Side-chain changes in a minibinder against an SCP2 domain-containing protein

A helical leucine is the landmark of this site on an SCP2 domain-containing protein from Pseudomonadota. The starting design, a 65-residue minibinder, lays its first helix against that leucine, while its second helix runs toward a phenylalanine flanked by charged residues. All structures and binding outcomes here are computed predictions, not measurements.

Target sequence: MTPPDRFARLPRLLAADADLMRRGHWLTVECRIDIGAEPFFLSISAGAIANLDRGLRLMRSTAFTFRAAEEAWARYWEPIPKPGWHDLFALTKRGAASMEGDLRPLLQNLQYFKDLLALPRLAQGA

Starting binder sequence: LELSPEGKRALRILKIFKEIYESEEDGKAFLAQIVRNIREVLKELFDFSEERIDEYVEYFLKQIN

The two are predicted to dock like this:
Amino acid sequence: MTPPDRFARLPRLLAADADLMRRGHWLTVECRIDIGAEPFFLSISAGAIANLDRGLRLMRSTAFTFRAAEEAWARYWEPIPKPGWHDLFALTKRGAASMEGDLRPLLQNLQYFKDLLALPRLAQGA
Amino acid sequence: LELSPEGKRALRILKIFKEIYESEEDGKAFLAQIVRNIREVLKELFDFSEERIDEYVEYFLKQIN
């Protein structure tokens, strides 16, 4: 399963995790997650995923973008990632990922986003 | 304190956290979580020592009082 295909499962993965949704209940944000050349537009409403659009959307406004190469996401989503590939900030520190835009929602809800974006580790890939 | 380029970047991050604190209707209720997030950013993104992280947290706490 490719990294973009794994990420596309995020709405199902989050729906199975009521505790994570509850921890984000104060959060409503539009953000962009890039998996290599594939942008995803993620709408979070009160900690739940209201929508996930795969592919470029013209005129879509988002608070922030978190971007990494497809290979970086593949390493990050290994069941037990190697040191340096295990955390969003480890990816960013090594230059494998970047962040831009209004980072307030991300920084305010840091553990929520780290747990959310790690959920694809639970997806069984063949 | 003489600030390196990395220290200046860390201070910009602290400014964002100050804005978060000031924008919350109950900012004081979330202060412990804000400080935990500051410490995590300074540790994981900036590789600061615990001693240096403590200095930045103390600075942040003075800025919001």

Each variant is made from, and compared with, the working design, meaning the best one so far.

I16L alters a helix 1 isoleucine that rests on the target's R104 and on the landmark leucine, L107. The mutation is predicted to be beneficial and is carried forward. L16 has the same partners, so moving the side-chain branch outward probably just fits them better.

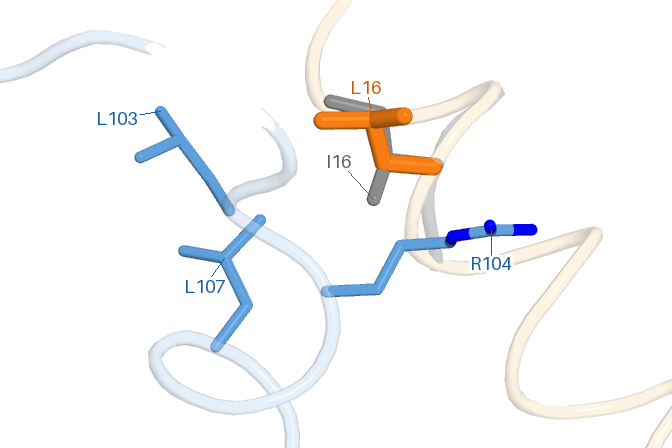
I16L beside target L103, R104 and L107, with the old side chain gray, the new one orange and target residues blue. Each close-up shows one of several predicted models, with close polar atoms joined by dashes; a bond that most other predictions lack is treated as absent in the text.

L16E puts an acid where that leucine meets target R104 and L107. The variant scores far below the working design, and no reliable bound arrangement emerges. Although glutamate could pair with arginine, burying its charge against L107 likely costs more than it returns.

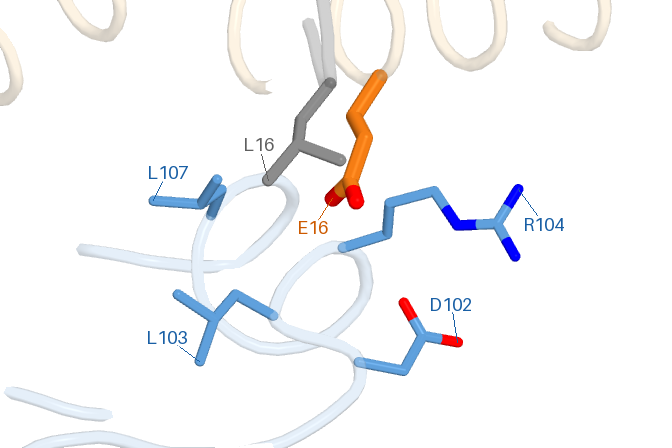
L16E with target D102, L103, R104 and L107.

I13H+L16F places rings at two helix 1 positions, replacing I13, which now only grazes target L107, and L16, which lies on R104 and L107. The pair is predicted to impair binding severely. The complex cannot be modelled with confidence; crowding is plausible, but either mutation could be responsible.

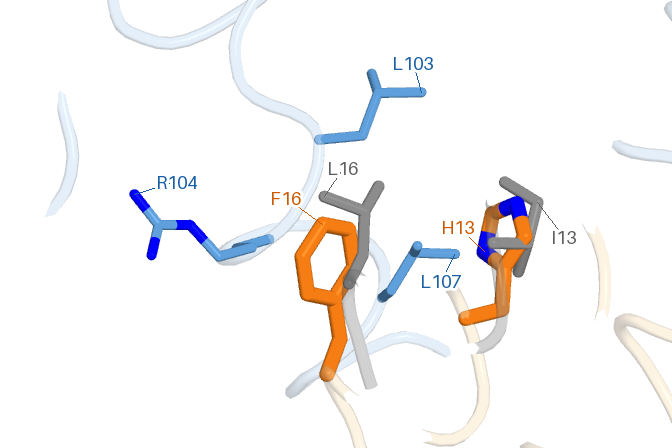
I13H+L16F with target L103, R104 and L107.

E40R reverses a charge in helix 2, where the glutamate touches target L110, forms a salt bridge with K114 and sits near the like-charged D87. This is predicted to diminish binding, so E40 stays. R40 keeps L110 and adds packing and a hydrogen bond with target Q111, while binder E44 takes over the bridge to K114. Repulsion between R40 and K114 may outweigh these gains.

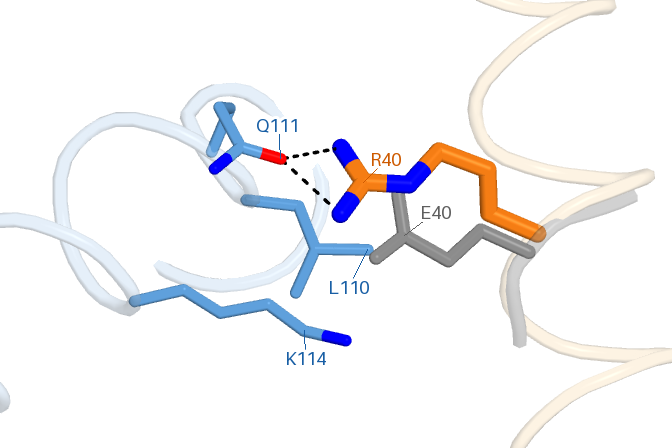
E40R with target L110, Q111 and K114.

I13L reshapes the helix 1 residue that skims target L107. It scores below the working design, even though L13 packs more fully on L107. The contacts do not explain the loss.

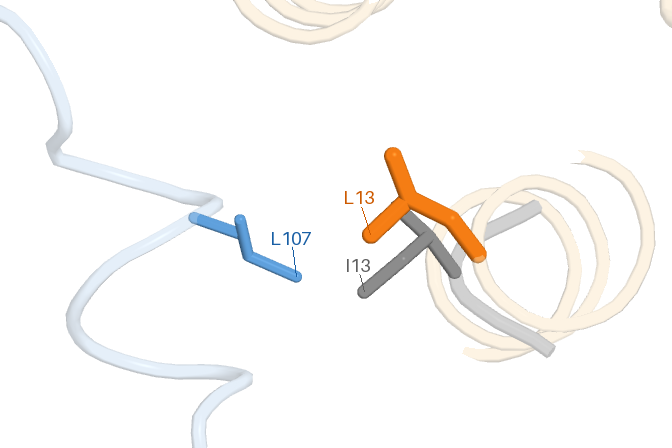
I13L beside target L107.

V41A trims the helix 2 valine that sits against target F89. The prediction is strongly deleterious, with no dependable placement of the binder. Alanine is probably too short to cover the aromatic ring.

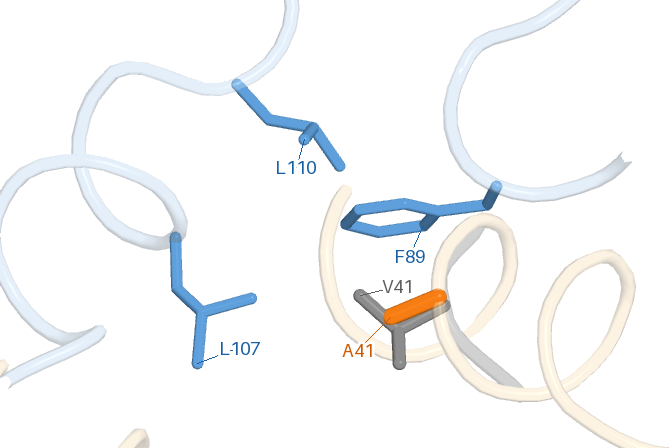
V41A with target F89, L107 and L110.

E19D shortens a helix 1 glutamate that lies along target R104 and forms a salt bridge with it. The change is predicted to be neutral, and E19 is retained. D19 hardly reaches R104, which suggests that the bridge adds little, as is common for ion pairs exposed to water.

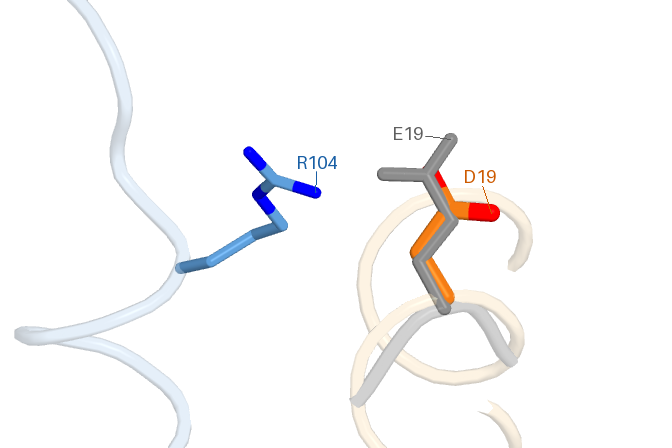
E19D beside target R104.

E44L+L45Y changes neighbours in helix 2: E44 touches target F89 near the acidic D87, and L45 contacts F89 and T92. Together they score far below the working design and yield no trustworthy complex. Tyrosine may be too bulky here, though the two effects cannot be separated.

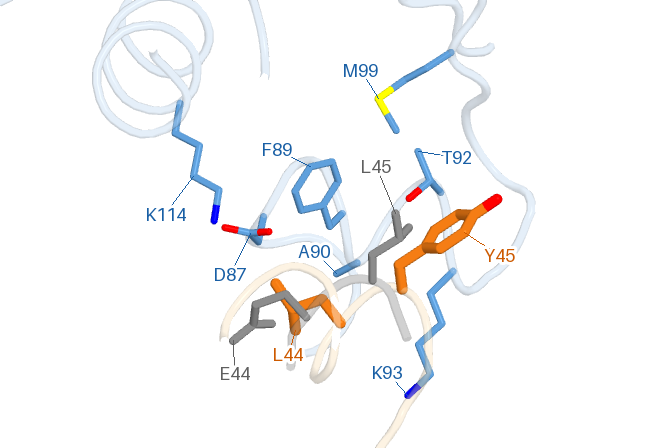
E44L+L45Y with target residues including D87, F89, T92 and K93.

E44H replaces only the glutamate beside target F89 and D87. It is predicted to diminish binding sharply. H44 still lies on F89 and the like-charge pairing is gone, so the contacts leave this result unexplained.

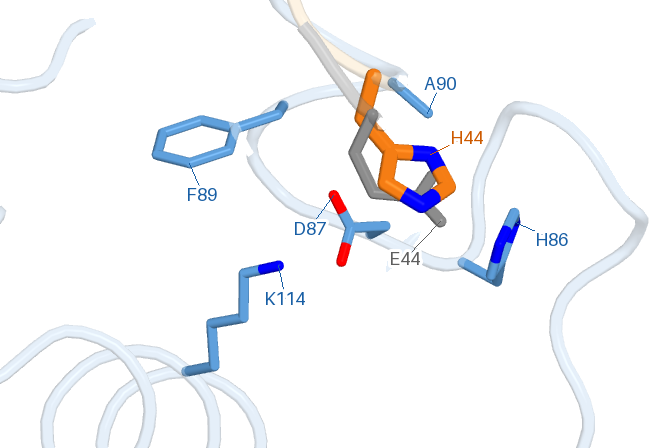
E44H with target H86, D87, F89, A90 and K114.

N37F replaces a helix 2 asparagine that hydrogen-bonds to the backbone of target L107 and touches L110. The variant scores far below the working design, and its bound position is uncertain. Phenylalanine cannot make that hydrogen bond and needs more room, either of which could account for the loss.

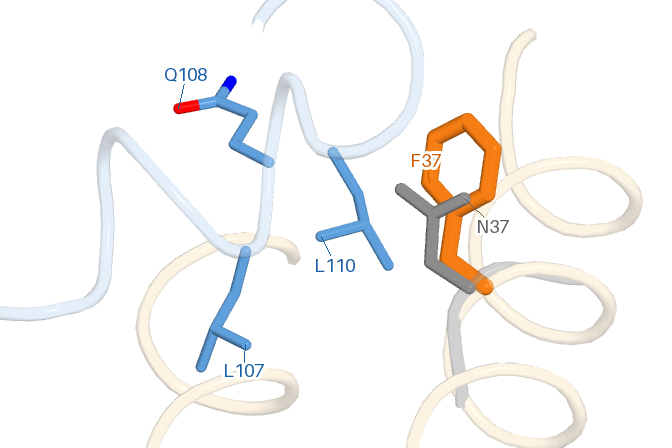
N37F laid onto the earlier design's pose, with target L107, Q108 and L110.

E44G removes the side chain that meets target F89 close to D87. This is predicted to improve binding, and G44 joins L16 in the working design. Glycine only brushes target D87, F89, A90 and K93. Relief of charge repulsion may contribute, but cannot be the whole story, since histidine also removes the acid; size may matter too.

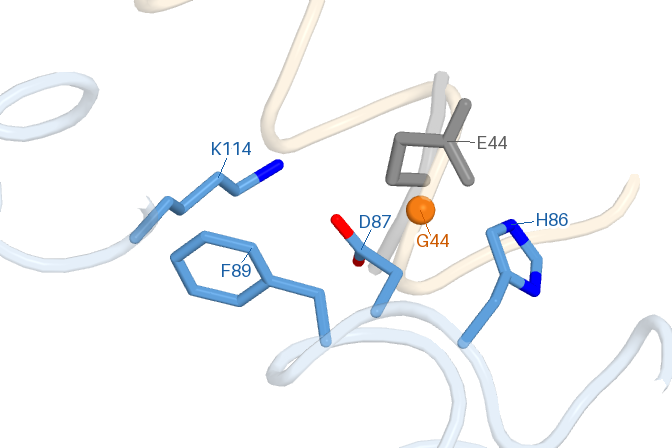
E44G with target H86, D87, F89 and K114.

E40H exchanges the glutamate near target D87, which rests on L110 and K114 and pairs with the lysine's charge, for a ring. It is predicted to be highly deleterious, leaving no convincing complex. Histidine likely gives up the salt bridge while adding rigid bulk.

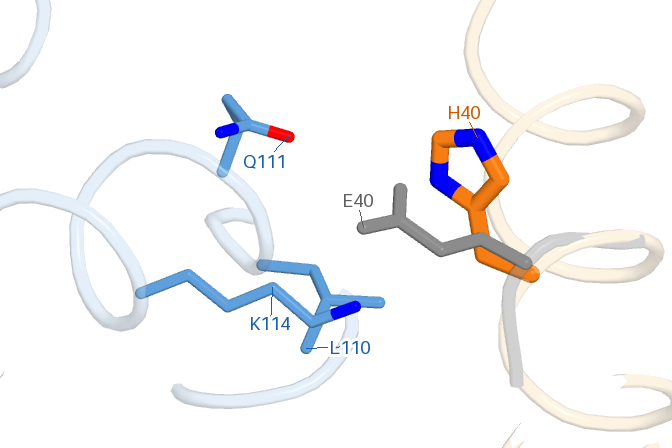
E40H with target L110, Q111 and K114.

E40D+L45I shortens that same partner of target K114 and shifts the branch of the leucine lying on F89 and T92. Conservative as both mutations look, the variant scores far below the working design and has no reliable bound model. Lost reach at position 40 or altered shape at 45 could be the cause.

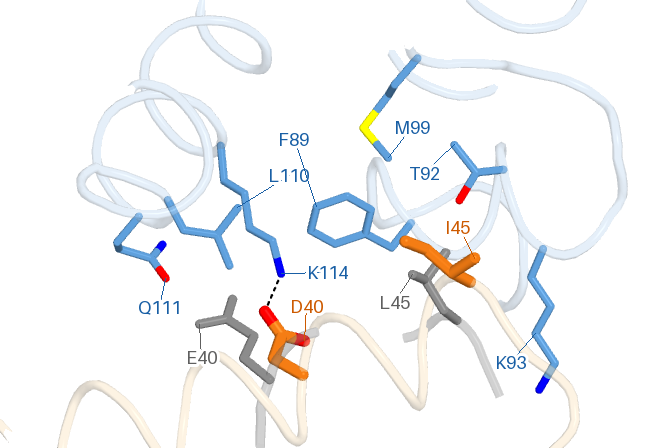
E40D+L45I with target residues including F89, T92, L110 and K114.

E24M+G44E replaces a loop glutamate that hydrogen-bonds to target Q108, and restores glutamate where glycine skims the surface around F89. The combination is predicted to boost binding and becomes the working design. M24 packs against Q108, E44 returns to F89 near D87, and binder D47 gains contact with target K93. Because glycine earlier scores above glutamate at 44, methionine packing is a plausible explanation, but no variant tests it alone.

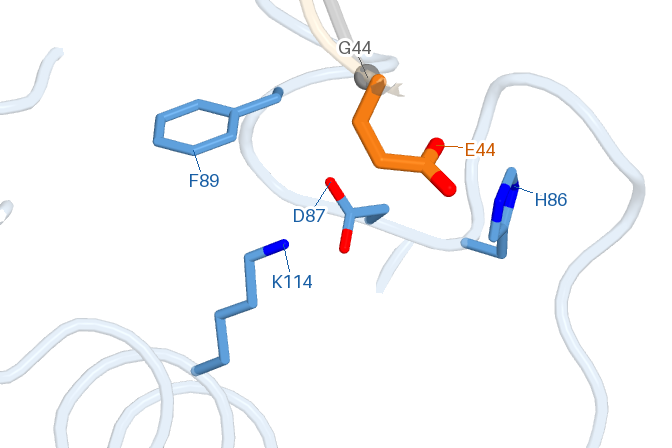
G44E with target H86, D87, F89 and K114.

F17R+N37H alters helix 1 F17, which leans on target L107, and helix 2 N37, which bonds to that residue's backbone and touches L110. The pair is predicted to impair binding greatly, and the binder cannot be placed with confidence. A charge against L107, a disturbed hydrogen bond, or both may be at fault.

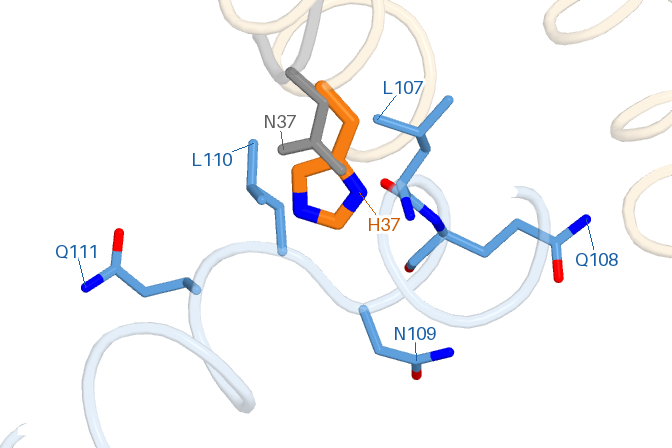
N37H with target L107, Q108, N109, L110 and Q111.

I20L changes the helix 1 isoleucine nestled among target R104, L107 and Q108. It scores far below the working design, with no credible complex to inspect. The same swap is favored at position 16, so the preference here probably reflects local shape more than hydrophobicity.

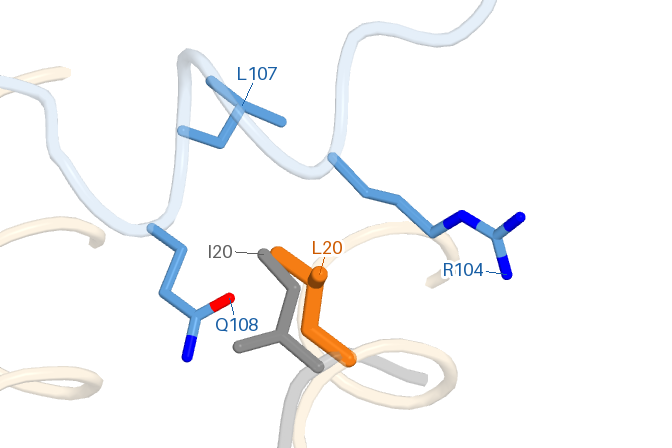
I20L with target R104, L107 and Q108.

E40S puts a small hydroxyl side chain in place of the glutamate that touches target L110 and bridges to K114 near D87. The mutation is predicted to improve binding and is kept. S40 hydrogen-bonds to K114, and binder E44 gains packing and a hydrogen bond with target H86. Serine may succeed by engaging the lysine without an acid's repulsion from D87, arginine's positive charge or histidine's bulk.

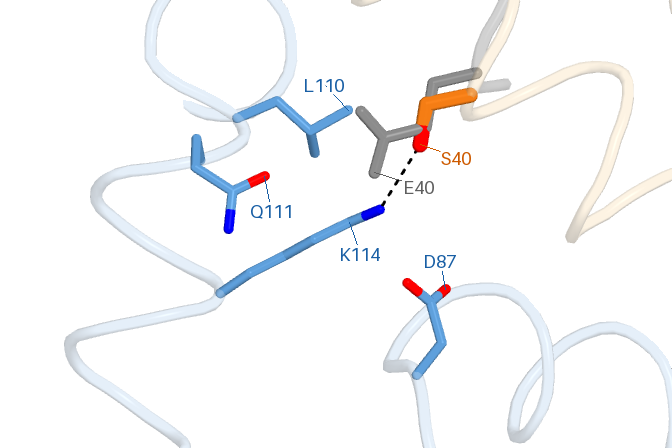
E40S with target D87, L110, Q111 and K114.

The best design overall is I16L+E24M+E40S, which scores far above the start and has a confidently predicted interface.

Final binder sequence: LELSPEGKRALRILKLFKEIYESMEDGKAFLAQIVRNIRSVLKELFDFSEERIDEYVEYFLKQIN

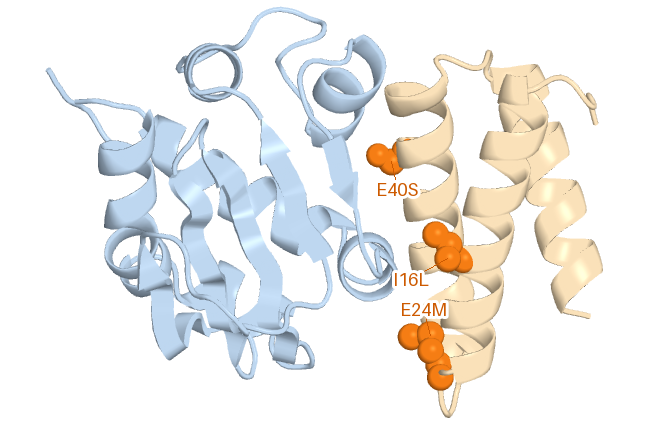
The final complex, with the target pale blue, the binder pale orange and the side chains changed by I16L+E24M+E40S as orange spheres.

The predictions favor a binder that covers target L107 and F89 with closely fitted nonpolar side chains. Around L107, that means leucine at binder position 16 and isoleucine at 20, alongside F17, with asparagine at 37 bonding to the target backbone. Against F89, it means valine at 41, alongside L45. The case for F17 and L45 is less direct, since each is changed only in pairs.

At the edges, the predictions favor a small, neutral hydrogen-bonding residue at binder position 40 facing target K114, and probably methionine at 24 against Q108. Position 44 accepts glycine or glutamate but not histidine, and the salt bridge from 19 appears dispensable. They argue against charge at 16, leucine at 13 or 20, a ring at 37, arginine or histidine at 40, and trimming 41 to alanine.